# Nanobody substitutions at a mixed polar and nonpolar site on pyridoxal phosphate homeostasis protein

A surface that mixes nonpolar patches with charged side chains poses a chemical problem: a binder must cover the patches without stripping water from polar groups that it cannot partner. The site examined here, on a bacterial pyridoxal phosphate homeostasis protein, presented such a mixture across helices, strands and loops. All structures and outcomes below were computed, and none was measured.

Target sequence: MSIADNLAIIREKIAAAARRAGRDPAEVRLVAVSKTKPAEAVDEAARAGQRLFGENYVQEFTAKAPAVREAVEWHFIGHLQSNKVKSLAGLVSMIHSVDRLSLAEEIDRQWGRLGAVCDILVQVNIAGEATKSGTSAAELVALVRAVAALPHLRVQGLMTMPPFFDDPEGARPYFRQLKRLAGIVAAEGIPNVAMAELSMGMSGDFEAAVEEGATLVRVGTALFGEREYRL

Starting nanobody sequence: EVQLVESGGGLVQPGGSLTLSCAASGFPRTPAYMAWYRQAPGKKRELVAGITMLGSINYMDSVKGRFTISRDNAKNSVYLQMNSLRAEDTAVYYCATFELIRRLTKLVWGQGTLVTVSS

Each variant was built on and compared with the template, the best design up to that point. Residues were numbered sequentially along each chain rather than by an antibody convention.

## The CDR3 backbone and the CDR1 and CDR2 periphery

T105Q replaced CDR3 Thr105, which lay against target Trp74 and hydrogen-bonded to the backbone of target Val72 through both its main chain and its side chain. The predicted consequence was enhanced binding, and the variant became the template. Gln105 kept only the main-chain bond. Elsewhere, binder Leu47 met target Pro66 and binder Leu100 left target Gly90. The threonine hydroxyl thus appeared dispensable, although the contacts did not clearly explain the gain.

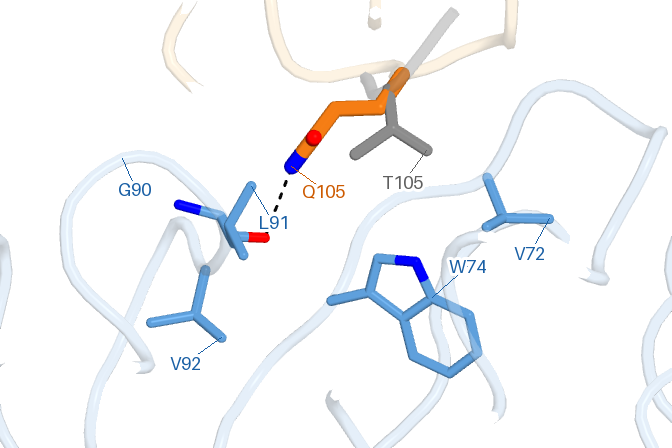
T105Q, with the old side chain in gray, the new one in orange, and target residues including Val72, Trp74 and Leu91 in blue. Each close-up shows one of several predicted models, with close polar atoms joined by dashes; the description keeps to bonds found in a majority of the models.

R29S shortened CDR1 Arg29, which had no persistent partner on the target. Predicted binding held about steady, and the template was retained. Ser29 likewise found no partner, while binder Arg45 gained a backbone hydrogen bond to target Arg69 and binder Phe98 lost touch with target Ala65. Position 29 probably contributed little in this template.

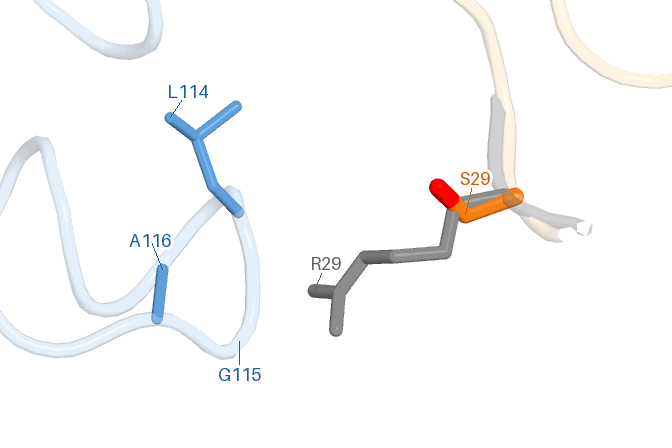
R29S, shown with target Leu114, Gly115 and Ala116.

M53Q placed an amide at CDR2 Met53, which rested on Leu114 in a target helix. The model suggested higher affinity than before, and the substitution was carried forward. Gln53 still rested on Leu114, while binder Phe98 lost its contact with target Ala65 and binder Arg45 approached the similarly charged target Arg69. Glutamine may have preserved the packing while suiting a partly exposed position better.

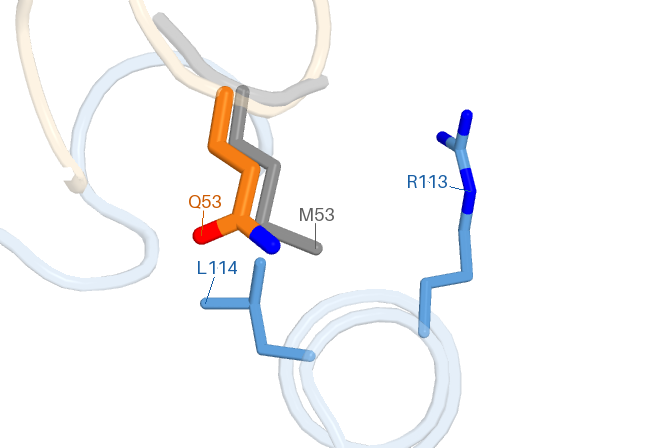
M53Q, shown with target Arg113 and Leu114.

## CDR3 at the acidic patch

R103E reversed the charge of CDR3 Arg103, which lay against target Glu73 and Ser93, formed salt bridges with Glu73 and Asp119, and sat near target Arg154. With this substitution, the complex was predicted to form far less readily, and the template stood. No reliable binding pose emerged, so new contacts could not be assigned. Repulsion between the glutamate and the target's carboxylates was a plausible cause.

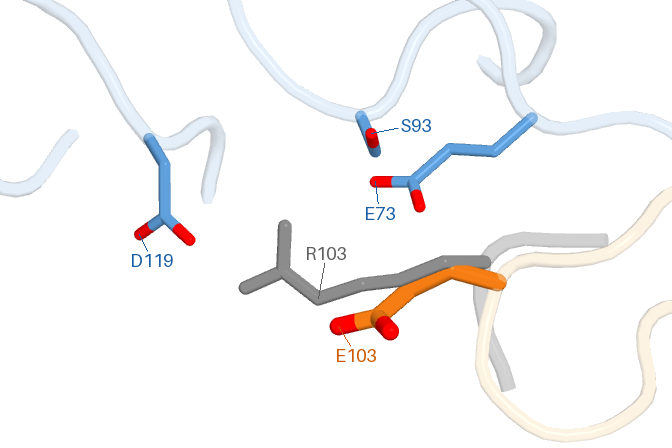
R103E, shown with target Glu73, Ser93 and Asp119.

R103N exchanged the same salt-bridging arginine for a short, neutral amide. This variant was predicted to bind the target worse and was set aside. Asn103 still touched target Glu73 and Ser93 but could form no salt bridges. The milder penalty, compared with charge reversal, suggested that this patch preferred a positive residue.

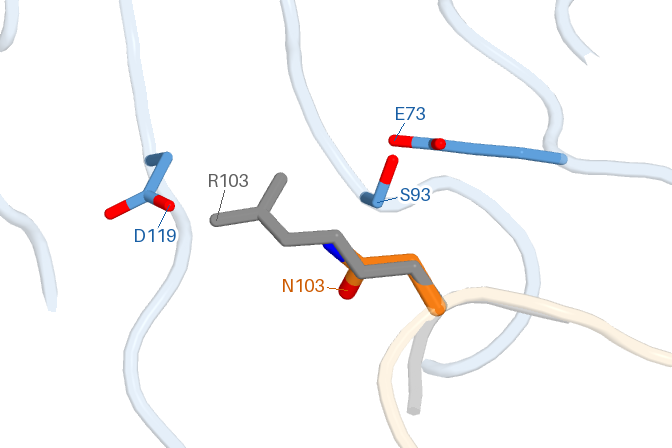
R103N beside target Glu73, Ser93 and Asp119.

R103L+L104H altered both that arginine and neighboring binder Leu104, which lay across target Arg51, Val72 and Glu73. What followed was a large impairment of predicted binding, and neither substitution was kept. The variant could not be placed on the target with confidence. Loss of the positive charge and disturbed packing along the strand may both have contributed, but their shares could not be separated.

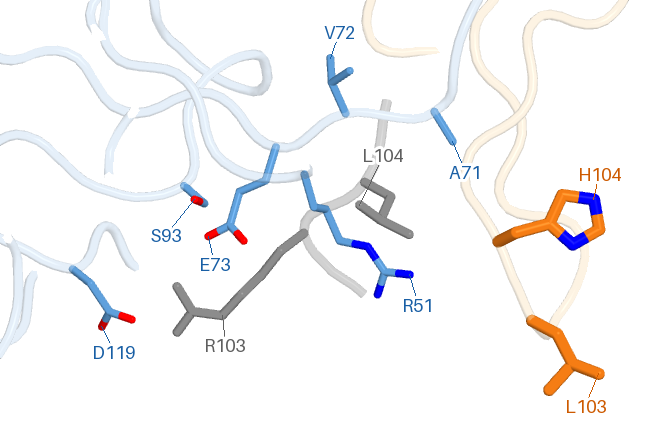
R103L+L104H laid onto the template's pose, with target Arg51, Val72, Glu73 and Asp119 among the residues drawn.

## CDR2 and CDR3 at the helices and adjoining loop

L54Q introduced a polar group at CDR2 Leu54, which nestled among the target's helical residues Lys86, Gln110, Arg113 and Leu114 and made a backbone hydrogen bond to Lys86. Computed binding deteriorated sharply, so leucine stayed. Gln54 traded those contacts for a hydrogen bond to the backbone of Gln110, and packing was also lost between binder Ser56 and target Ser87 and between binder Arg103 and target Ser93. The new bond apparently could not replace nonpolar burial against Leu114 and the aliphatic stems of its neighbors.

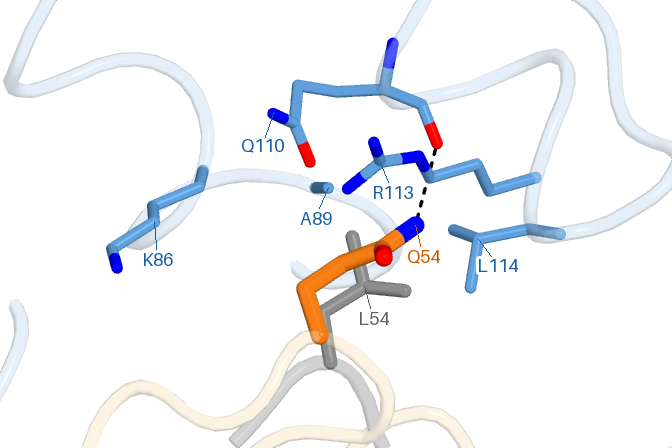
L54Q, shown with target Lys86, Gln110, Arg113 and Leu114.

L100I moved the side-chain branch of CDR3 Leu100, which in this template contacted target loop residue Leu91. Modelled affinity was higher than before, and the variant became the template. Ile100 only grazed target Gly90, whereas binder Leu104 gained contact with target Ala71. Branching nearer the backbone may have favored a useful CDR3 conformation, since direct contacts at position 100 did not explain the result.

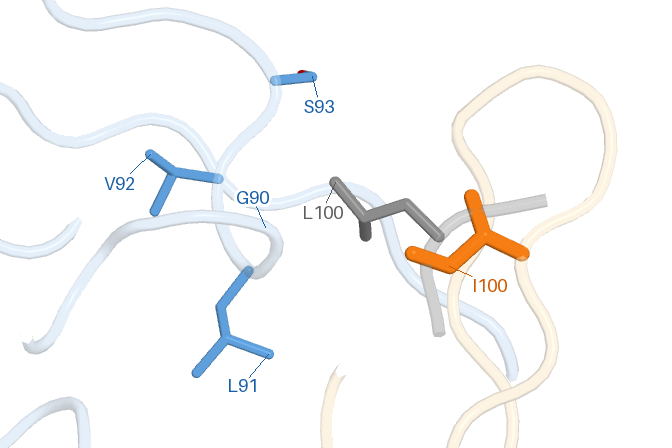
L100I beside target Gly90, Leu91, Val92 and Ser93.

L54I applied the same isomeric exchange to binder Leu54, seated among target Lys86, Gln110, Arg113 and Leu114. The complex was expected to form much less readily, and the substitution was dropped. Ile54 touched all of these residues and also target Ala89, but lacked the backbone hydrogen bond to Lys86. The pocket therefore seemed sensitive to shape as well as hydrophobicity.

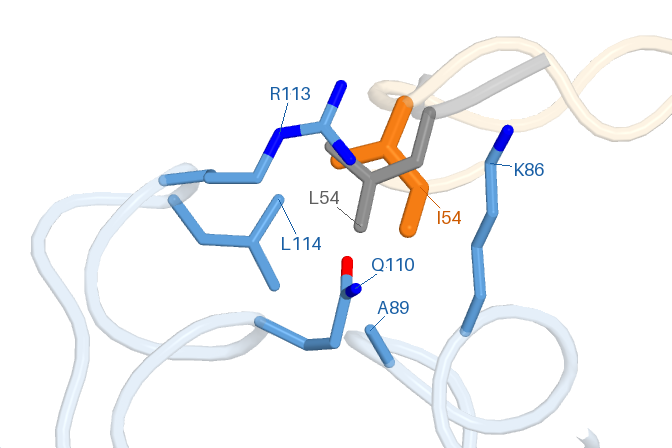
L54I among target Lys86, Ala89, Gln110, Arg113 and Leu114.

## The surface around target Thr62 and Pro66

Y33L+S56Y changed CDR1 Tyr33, which leaned on target Pro66, and CDR2 Ser56, which touched and hydrogen-bonded to target Ser87. The variant was predicted to bind far worse and was not retained. Leu33 still met Pro66, while Tyr56 contacted Ser87 and reached target Thr62, to which it hydrogen-bonded. Binder Asn58 and Leu107 gained contacts with target Ala63 and Arg69, respectively, but binder Phe98 parted from target Leu91. Redistributing aromatic bulk may have shifted the binder, although neither substitution was tested alone.

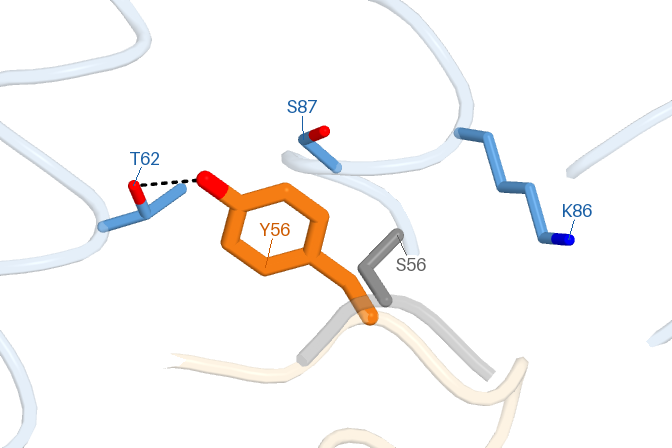
The S56Y substitution, shown with target Thr62, Lys86 and Ser87.

F98V removed the ring of CDR3 Phe98, which spanned target Ala65, Pro66 and Leu91. The computed consequence was impaired binding, and phenylalanine was kept. Val98 made no lasting target contact, and binder Ala32 lost target Gly90, although binder Gln105 now touched Leu91 and hydrogen-bonded to its backbone. Valine was probably too short to reach this nonpolar patch between helix and loop.

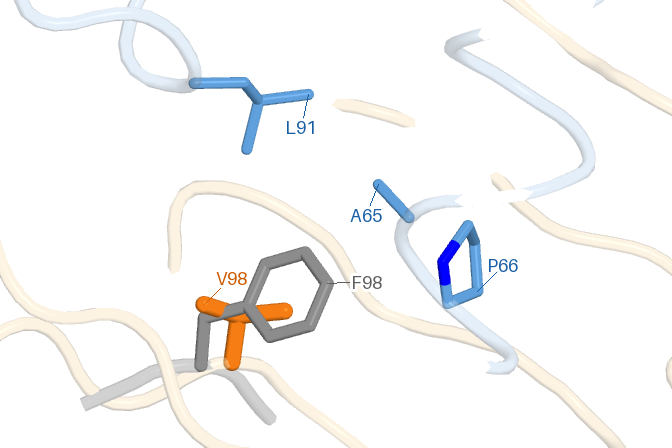
F98V, shown with target Ala65, Pro66 and Leu91.

N58D put a negative charge on CDR2 Asn58, which made only glancing contact with target Thr62. Predicted binding deteriorated greatly, leaving the template unchanged. Asp58 had no stable partner on the target, while binder Leu107 gained contact with target Pro66. A carboxylate near the interface may have lost hydration without receiving a hydrogen bond in return.

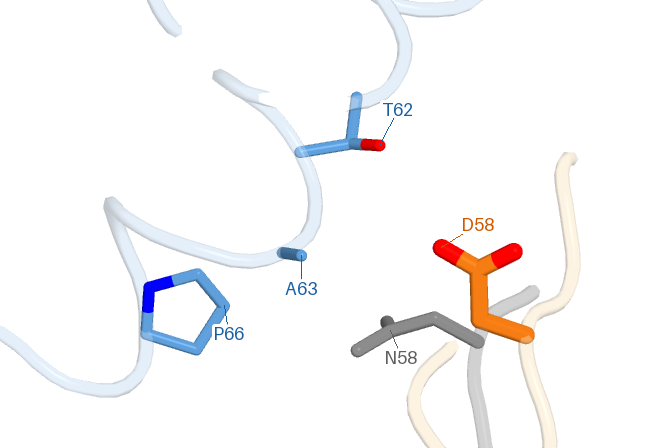
N58D beside target Thr62, Ala63 and Pro66.

N58Q lengthened the same asparagine, at the edge of target Thr62, by one methylene group. The model suggested increased affinity, and the substitution was adopted. Gln58 hydrogen-bonded to the backbone of Thr62. Together with the aspartate result, this implied a preference for a hydrogen-bond donor long enough to reach the helix backbone.

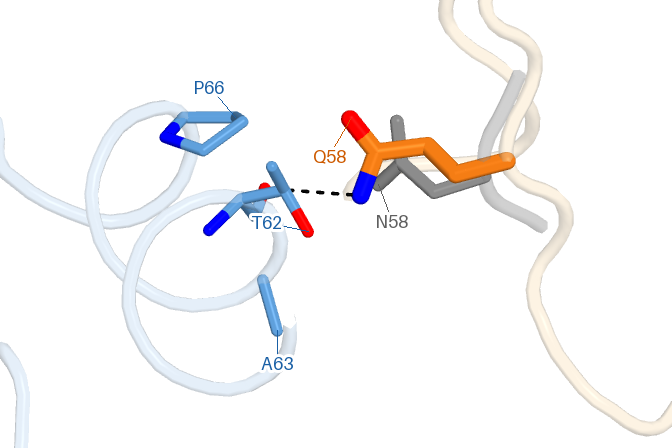
N58Q beside target Thr62, Ala63 and Pro66.

## The helical pocket and the strand edge

L54Y brought an aromatic ring to binder Leu54, in its pocket of target Lys86, Gln110, Arg113 and Leu114. The complex was predicted to form far less readily, and the variant was set aside. Its pose was too uncertain for contacts to be described. Tyrosine was presumably too bulky, consistent with the close fit to leucine inferred from the glutamine and isoleucine variants.

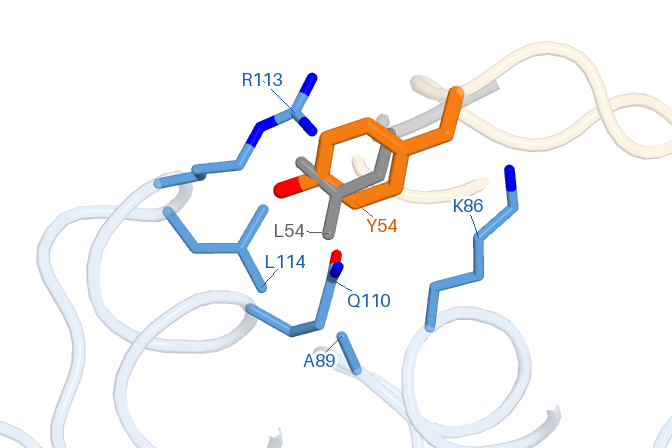
L54Y, shown with target Lys86, Gln110, Arg113 and Leu114.

S56V+R103K changed binder Ser56, by then only brushing target Lys86 and Ser87, and binder Arg103, still salt-bridged to target Glu73 and Asp119. The variant was predicted to bind better, and both substitutions entered the template. Val56 settled against Lys86. Lys103 kept contact with target Glu73 and Ser93, with neither the salt bridges nor the close approach to target Arg154. Added packing at position 56, or a positive charge retained with less repulsion, could have helped, but neither substitution could be credited individually.

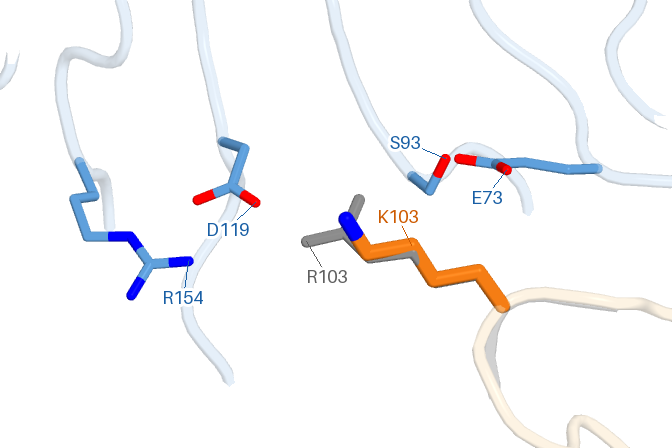
The R103K substitution, shown with target Glu73, Ser93, Asp119 and Arg154.

K106V replaced CDR3 Lys106, which lay against target loop residue Ala71. A large impairment of predicted binding followed, and lysine was retained. Val106 scarcely reached Ala71. Binder Gln105 gained contact with target Trp74, but binder Ala32 and Phe98 lost target Gly90 and Leu91, respectively, and binder Arg45 drew near the like charge of target Arg69. These scattered changes suggested that the short, branched residue had altered how the binder sat.

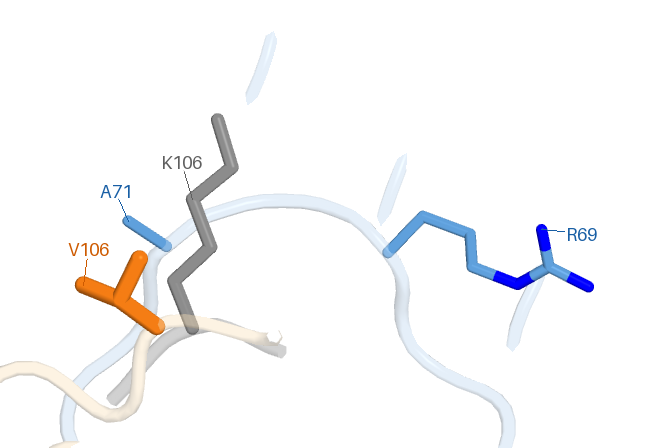
K106V, shown with target Arg69 and Ala71.

## The whole interface

The highest-ranked design carried M53Q+S56V+N58Q+L100I+R103K+T105Q. It was predicted to bind far better than the starting nanobody, and its interface was modelled with confidence.

Final nanobody sequence: EVQLVESGGGLVQPGGSLTLSCAASGFPRTPAYMAWYRQAPGKKRELVAGITQLGVIQYMDSVKGRFTISRDNAKNSVYLQMNSLRAEDTAVYYCATFEIIRKLQKLVWGQGTLVTVSS

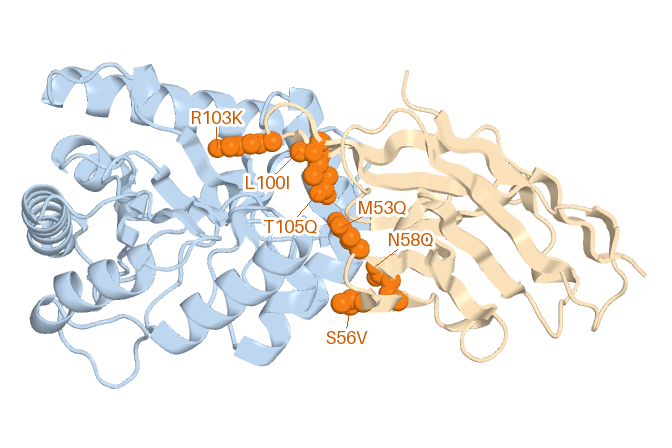
The final complex, with the target in pale blue, the binder in pale orange, and side chains that differ from the start as orange spheres.

The predictions favored a binder with well-fitted nonpolar anchors: leucine at position 54 in the pocket beside target Leu114, and phenylalanine at 98 across target Ala65, Pro66 and Leu91. Binder Tyr33, Tyr37 and Leu47 also gathered around Pro66, while binder Leu104, Gln105 and Lys106 followed the target from Ala71 to Glu73, with a main-chain hydrogen bond to Val72.

Around these anchors, the predictions favored glutamine at 58 to reach the target backbone, glutamine at 53 and 105, and isoleucine at 100. A positive residue was preferred at 103, facing the acidic patch, with lysine assessed only alongside valine at 56. They disfavored polar, β-branched or aromatic replacements at 54, an acidic residue at 58, acidic or neutral residues at 103, and shortening to valine at 98 or 106. Y33L+S56Y and R103L+L104H were disfavored as pairs. Side-chain shape, reach and charge appeared to matter more at this site than simply adding contacts.